Fitting a nanobody to a DUF7668 domain

A face built largely from beta strands poses an awkward chemical problem. Its hydrophobic side chains lie among charged and polar ones, so a binder must cover the former without stripping water from the latter and leaving them unpaired. Our target, a DUF7668 domain-containing protein from Gammaproteobacteria, offers such a face, bordered by loops and helices. The binder is a nanobody, whose variable loops are CDR1, CDR2 and CDR3.

Target sequence: MIIEPRAVKDEESAHPIAGSWRPIFRDVVKAFAEDDFELSQVVPGVAPVDPSIASQNRAYVRNYGELLVELPEDTWATSCAQWMGQHWEVLVDLYIKGEGASDLVLTGHINELNGKPQFTVGLIYVP

Starting nanobody: EVQLVESGGGLVQAGGSLRLSCVASGITDDIGLAAWYRQPPGNERDWVATIFGEILRYADSVKGRFTVSRDNAKNTLYLQMNSLEPEDTATYYCWDEFHQIWGQGTLVTVSS

Residues are numbered sequentially along each chain, without an antibody numbering scheme. Every target–binder complex here is a computed model, and every binding outcome is a prediction drawn from such models.

At the start, CDR1 meets the target's Glu89 and Thr107, CDR2 covers the strands around its Gln82 and Leu91, and CDR3 reaches its His109 and Leu123. Each design is made from the running best, initially this starting nanobody, and compared with it.

We begin in CDR1 with Ile31 to Val. The isoleucine only grazes the target's Met84. Predicted binding is essentially unchanged, and the running best stays. Valine grazes Met84 too, so the missing methyl group probably contributes little.

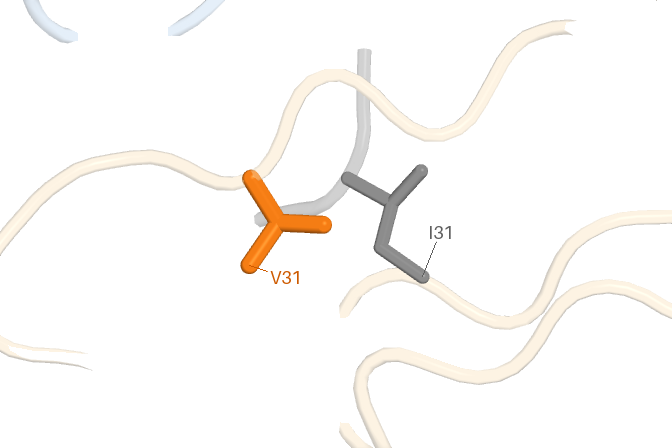
Ile31 to Val, with the old binder overlaid on the new pose and no target residue near enough to draw; close-ups show old side chains in gray, new ones in orange and target residues in blue. Only one of the repeated predictions is pictured each time, with dashes for its possible hydrogen bonds; only those that persist from model to model count as bonds in the text.

The next design changes Glu97 to Asp in CDR3, where the glutamate rests against the target's Gly108. Predicted binding is stronger, and this becomes the running best. Aspartate keeps that contact and adds a hydrogen bond to the target's His109, while the binder's Gln100 gains contact with Thr120. The shorter side chain plausibly places its carboxylate well for the histidine in this setting.

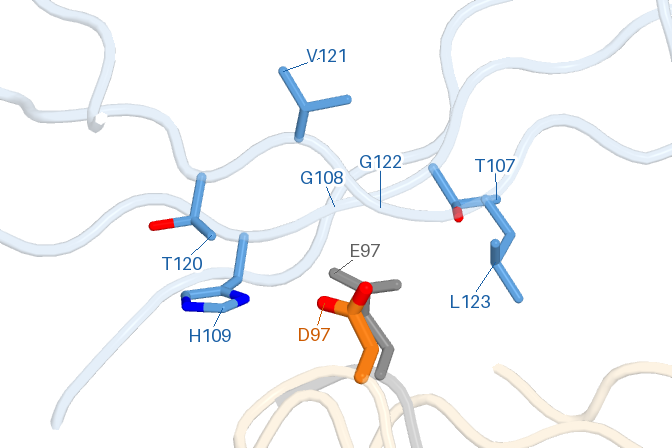
Glu97 to Asp, beside the target's Gly108, His109 and Thr120.

In CDR2 we change Arg57 to His. In the running best, the arginine lies against the target's Tyr125. The result is stronger predicted binding, so His57 is carried forward. Histidine hydrogen-bonds to Tyr125 and packs against both it and Pro127, although the binder's Trp47 loses a backbone hydrogen bond to the target's Tyr60. A compact polar ring seems to suit these two target rings better than a long, flexible cation does.

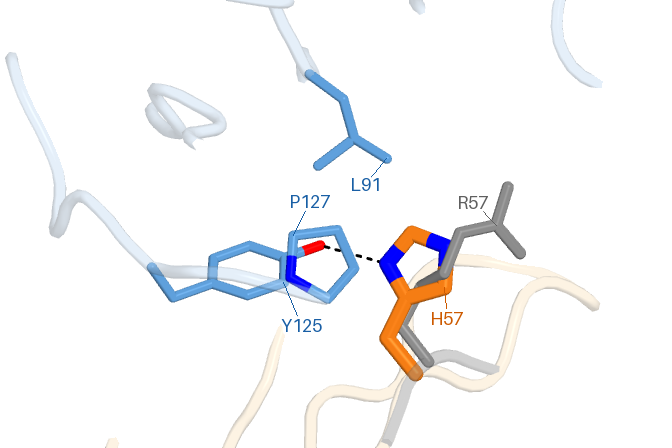
Arg57 to His, with the target's Leu91, Tyr125 and Pro127.

Now take Asp97 to Arg, replacing the residue that touches the target's Gly108 and bonds to His109. Predicted binding is much weaker, and Asp97 stays. The model finds no reliable placement for the binder, so there are no new contacts to read. Arginine is larger and donates hydrogen bonds where aspartate accepts them, and either difference could matter.

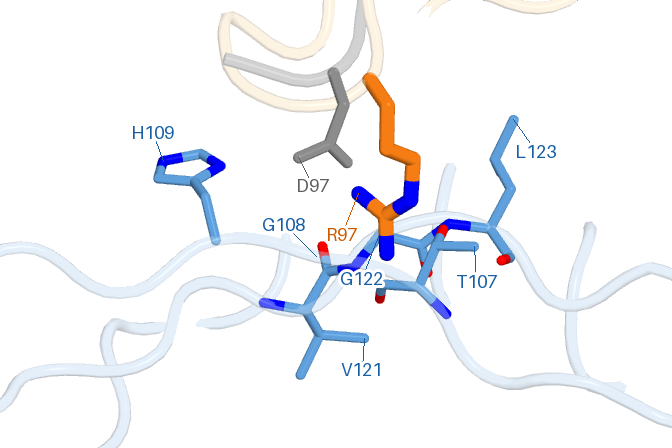
Asp97 to Arg, overlaid on the earlier pose near the target's Gly108, His109 and Leu123.

One design combines Asp29 to Gly, Ile31 to Leu and Phe52 to Leu. Asp29 and Ile31 merely brush the target's His87 and Met84, respectively, while Phe52 in CDR2 covers Cys80, Ala81, Gln82, Glu89, Val90 and Leu91. Together they give stronger predicted binding, and all three enter the running best. Gly29 has no lasting contact, Leu31 still brushes Met84, and Leu52 sits against Gln82, Met84, Glu89 and Leu91. Elsewhere, the binder's Ile55 reaches Leu91, its Asp97 now touches the like-charged Glu89, and its Gln100 leaves Thr120. A smaller residue at 52 may let CDR2 settle differently, but no single mutation can be given the credit.

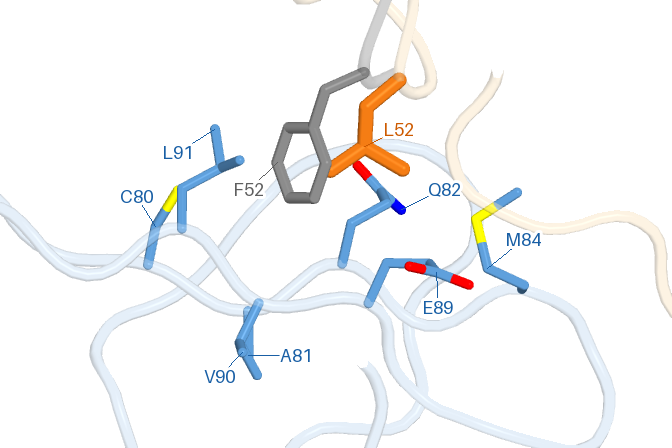
Phe52 to Leu, among the target's Cys80, Gln82, Met84, Glu89 and Leu91.

Consider Asp97 to Thr. The aspartate now touches the target's Glu89 and Gly108 and bonds to His109 through both backbone and side chain. Binding is predicted to be weaker, so the mutation is dropped. Threonine keeps only Gly108; the binder's Leu33 gains Leu91 and its Leu52 loses Met84. Losing the bonds to His109 apparently costs more than relieving the charge repulsion saves.

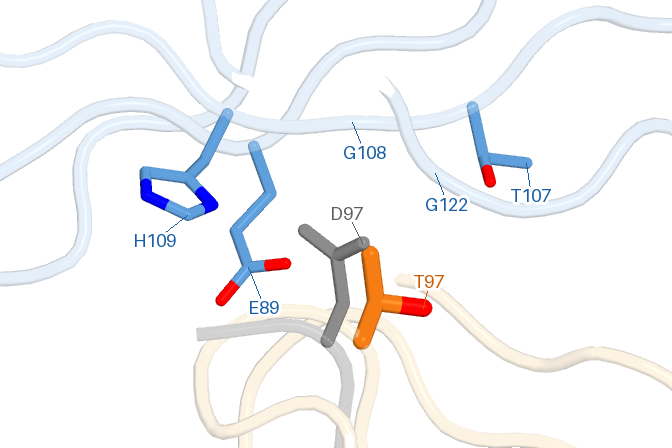
Asp97 to Thr, with the target's Glu89, Gly108 and His109.

Next door, we change Phe98 to Tyr. The phenyl ring lies against the target's His87 and His109. Predicted binding hardly moves, and Phe98 is retained. Tyrosine preserves both contacts and adds a hydrogen bond to Asn111. A new bond need not be a net gain, perhaps because both partners must give up water to form it.

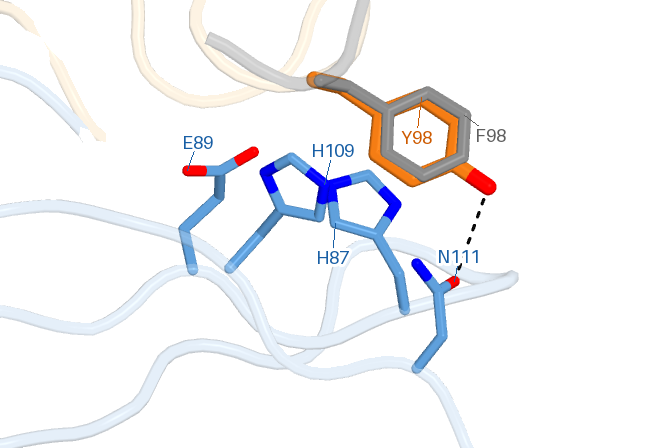
Phe98 to Tyr, near the target's His87, His109 and Asn111.

Asp97 to Glu lengthens the acid that sits by the target's Glu89 and Gly108 and bonds to His109. Predicted binding is about the same, leaving the running best in place. Unlike the starting glutamate, this one hydrogen-bonds to His109, although the backbone bond is absent and the binder's Leu52 loses Met84. The earlier gain therefore probably reflects reaching the histidine, which either acid can do in suitable surroundings.

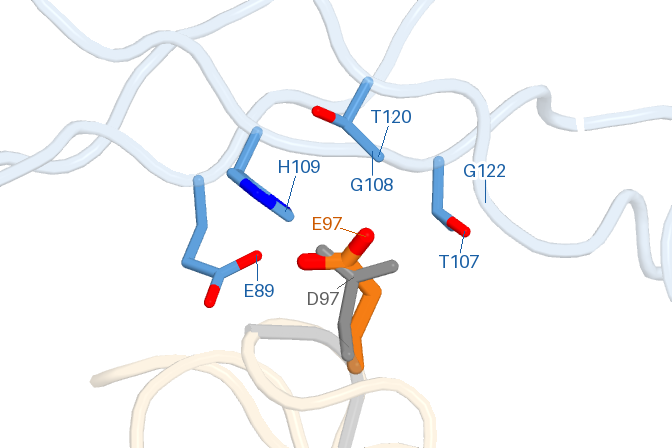
Asp97 to Glu, with the target's Glu89, Gly108 and His109.

With Asp97 to Leu, the same His109 partner is replaced by a hydrocarbon of similar shape. This gives much weaker predicted binding and is not kept. Leucine touches the target's Thr107 and Gly108, the bonds to His109 vanish, the binder shifts position, and its Leu52 leaves Met84. Shape alone seems insufficient where the target presents a polar partner.

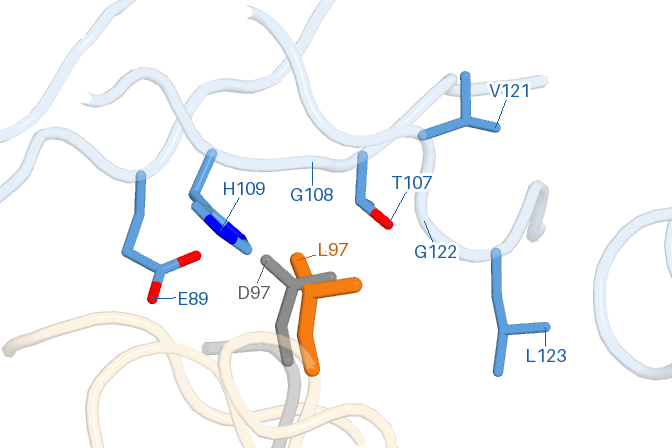
Asp97 to Leu, near the target's Thr107, Gly108 and His109.

Back in CDR1, Asp30 to Asn alters a residue in glancing contact with the target's Met84 and Gln86. There is no appreciable change in predicted binding, and Asp30 stays. Asparagine forms a hydrogen bond to the backbone of Met84, but at this edge of the interface water may serve equally well.

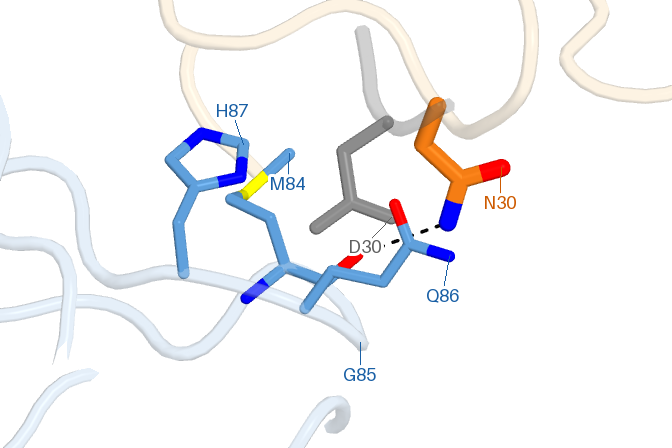
Asp30 to Asn, beside the target's Met84, Gly85, Gln86 and His87.

Another design joins Leu33 to Val, Thr50 to Tyr and Phe98 to Gly. Leu33 packs against the target's Glu89 and Thr107 and bonds to Glu89 through its backbone; Thr50 touches Tyr125, and Phe98 covers His87 and His109. Predicted binding is much weaker, and none is adopted. Val33 keeps only its packing on Glu89. Tyr50 spreads over Leu91, Thr107 and Tyr125, Gly98 makes a backbone bond to Glu89, and the binder's Gln100 regains Thr120. Uncovering the histidines and Leu33's lost contacts are plausible costs, but they cannot be separated from any effect of Tyr50.

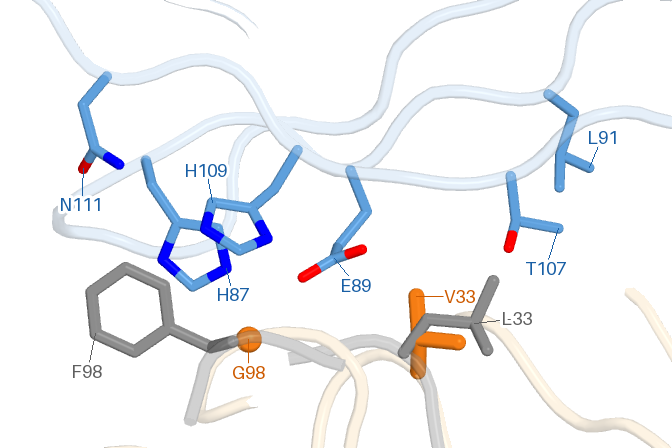
Phe98 to Gly and Leu33 to Val, with the target's His87, Glu89, Thr107 and His109.

Leu33 to Val next appears with Ile55 to Leu and Phe98 to Leu. The original residues contact the target's Glu89 and Thr107, its Leu91, and its His87 and His109, respectively. Although each mutation is conservative, predicted binding is much weaker, and the running best stands. Val33 keeps its hold on Glu89 but misses Thr107, Leu55 scarcely reaches Leu91, and Leu98 still touches both histidines. Small packing losses may add up. This design and the previous one both shorten residue 33 and remove the ring at 98, so neither change is isolated.

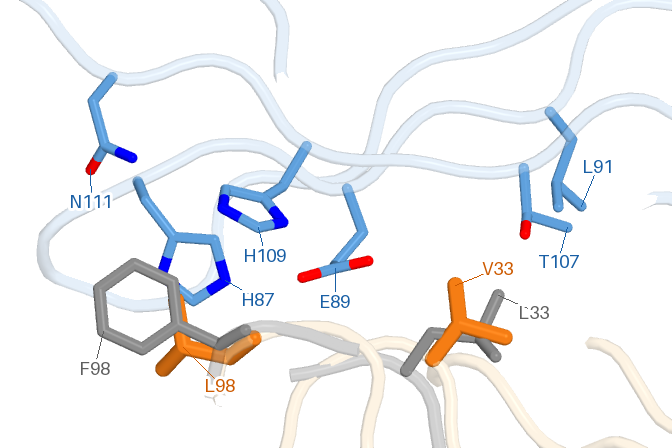
Phe98 to Leu and Leu33 to Val, with the target's His87, Glu89, Thr107 and His109.

Now combine Leu52 to Asn, His57 to Ile and Asp97 to Arg. Leu52 covers the patch around the target's Met84 and Leu91, His57 bonds to Tyr125, and Asp97 bonds to His109. The prediction is for much weaker binding, so the set is discarded. No dependable pose emerges. Arg97 alone had this effect earlier, so we learn little about the other two mutations.

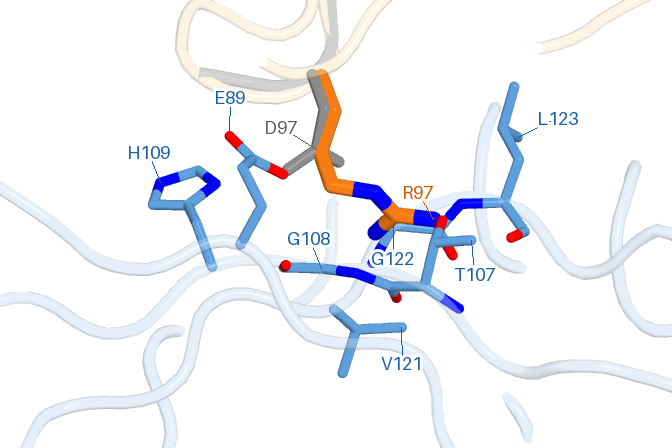
Asp97 to Arg, overlaid on the earlier pose near the target's Glu89, Gly108 and His109.

Asp30 to His revisits the residue that skims the target's Met84 and Gln86. Predicted binding stays level, and the running best is unchanged. Histidine finds no persistent partner, and the binder's Leu52 loses Met84. With an acid, an amide and a ring faring alike, position 30 appears peripheral.

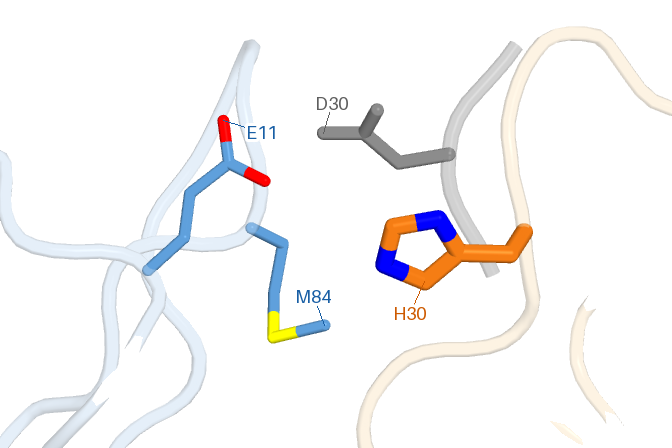
Asp30 to His, with the old binder overlaid on the new pose near the target's Glu11 and Met84.

The following design carries Gly32 to Arg, Asp97 to Leu and Phe98 to Gly. Gly32 lightly touches the target's Met84, His87 and Glu89, while Asp97 and Phe98 both engage His109. Much weaker binding is predicted, and nothing is carried forward. The binder has no well-defined placement. Leu97 is already costly alone and could account for much of this, leaving the effect of Arg32 unknown.

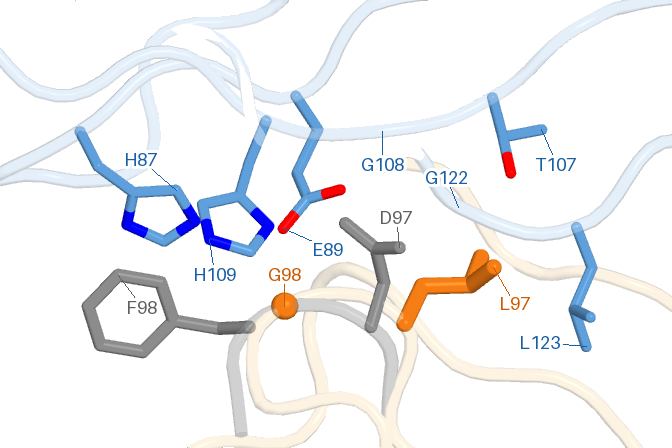
Asp97 to Leu and Phe98 to Gly, overlaid on the earlier pose by the target's His87, Glu89 and His109.

In CDR2, Ile55 to Pro replaces a side chain that packs against the target's Leu91. Predicted binding is weaker, so Ile55 remains. Proline makes no stable contact. The binder's Leu52 also loses Leu91, while its Leu56 moves onto that residue and its Gln100 touches Thr120. Both the lost hydrophobic contact and proline's restricted backbone may contribute.

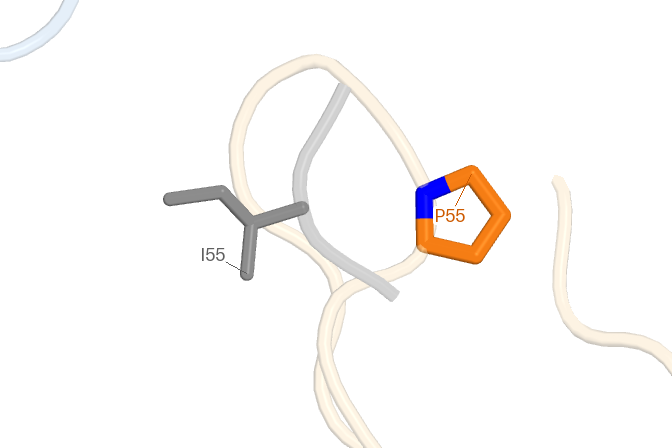
Ile55 to Pro, with the old binder overlaid on the new pose and no target residue near enough to draw.

Take Leu52 to Trp, His57 to Met and Gln100 to Ala together. Leu52 lies on the target's Gln82, Met84, Glu89 and Leu91, and His57 on Tyr125 and Pro127; Gln100 touches Ile53 and bonds to the backbone of Val121. Predicted binding comes out much weaker, and the design is set aside. Its pose is too uncertain to interpret. Crowding by tryptophan and the removal of hydrogen-bonding groups are possible causes, but no contacts are available to decide between them.

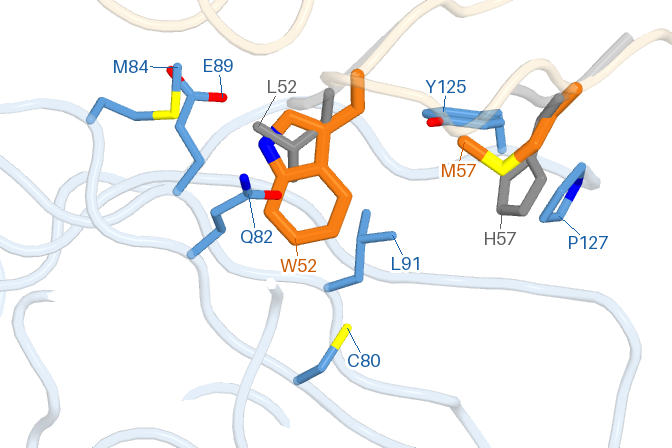
Leu52 to Trp and His57 to Met, with the target's Gln82, Leu91, Tyr125 and Pro127.

Ile55 to Ser puts a small polar residue in place of the one packed against the target's Leu91. Weaker predicted binding follows, and the isoleucine is kept. Serine has no consistent contact, though the binder's Gln100 again touches Thr120. Since serine lacks proline's backbone constraint, lost packing on Leu91 is the simplest explanation for both results.

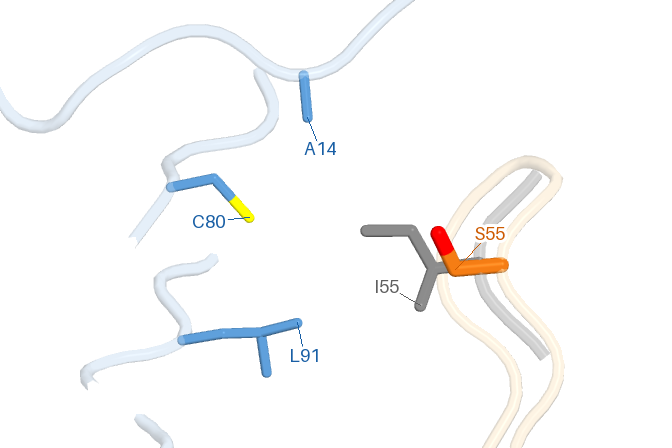
Ile55 to Ser, with the target's Ala14, Cys80 and Leu91.

A design with Leu31 to Phe, Leu33 to Trp and Leu52 to Phe turns three leucines into aromatic residues. Leu31 grazes the target's Met84, Leu33 holds Glu89 and Thr107, and Leu52 covers Gln82, Met84, Glu89 and Leu91. Binding is predicted to be much weaker, and the leucines stay. No credible pose is found. Phe52 was accommodated in earlier designs, which makes crowding by Trp33 a reasonable suspicion, though an untested one.

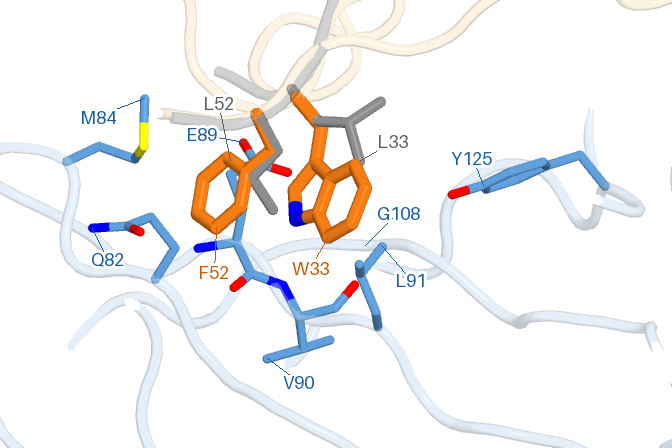
Leu33 to Trp and Leu52 to Phe, overlaid on the earlier pose near the target's Gln82, Glu89 and Leu91.

The best design overall carries Asp29 to Gly, Ile31 to Leu, Phe52 to Leu, Arg57 to His and Glu97 to Asp. Its predicted binding is much stronger than the starting nanobody's, and its interface is modeled with confidence.

Final nanobody: EVQLVESGGGLVQAGGSLRLSCVASGITGDLGLAAWYRQPPGNERDWVATILGEILHYADSVKGRFTVSRDNAKNTLYLQMNSLEPEDTATYYCWDDFHQIWGQGTLVTVSS

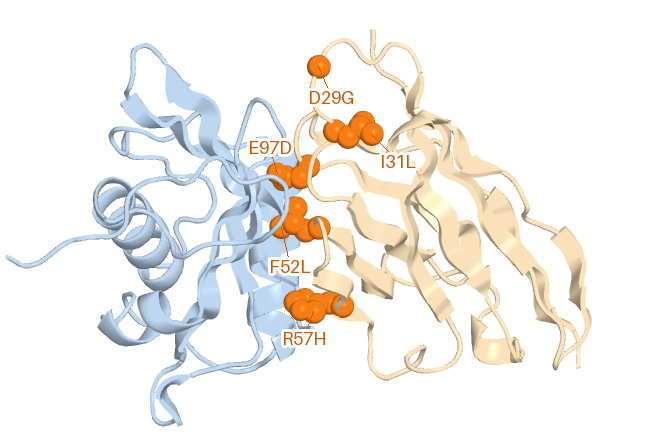
The final complex, with the target in pale blue, the binder in pale orange and the side chains that differ from the start as orange spheres.

What, then, does this target want? The predictions favor an acid at binder position 97 that can hydrogen-bond to the target's His109, even with Glu89 nearby, and an aromatic ring at 98 against His87 and His109. They favor histidine at 57 beside the target's Tyr125 and Pro127, and a hydrophobic side chain at 55 that reaches Leu91. Leucines at 33 and 52 cover the region around the target's Glu89, though the evidence for them comes only from combined mutations.

The rest of the modeled interface rests on the binder's Tyr37, Trp95 and Trp102 against Leu123, its Trp47 and Thr50 against Tyr125, and hydrogen bonds from its Glu44 to Asn63 and its Gln100 to the Val121 backbone; none of these is tested alone. Positions 30 and 31 tolerate the single changes tried. The predictions argue against arginine, leucine or threonine at 97, against proline or serine at 55, and against assuming that an extra hydrogen bond at the rim will strengthen binding.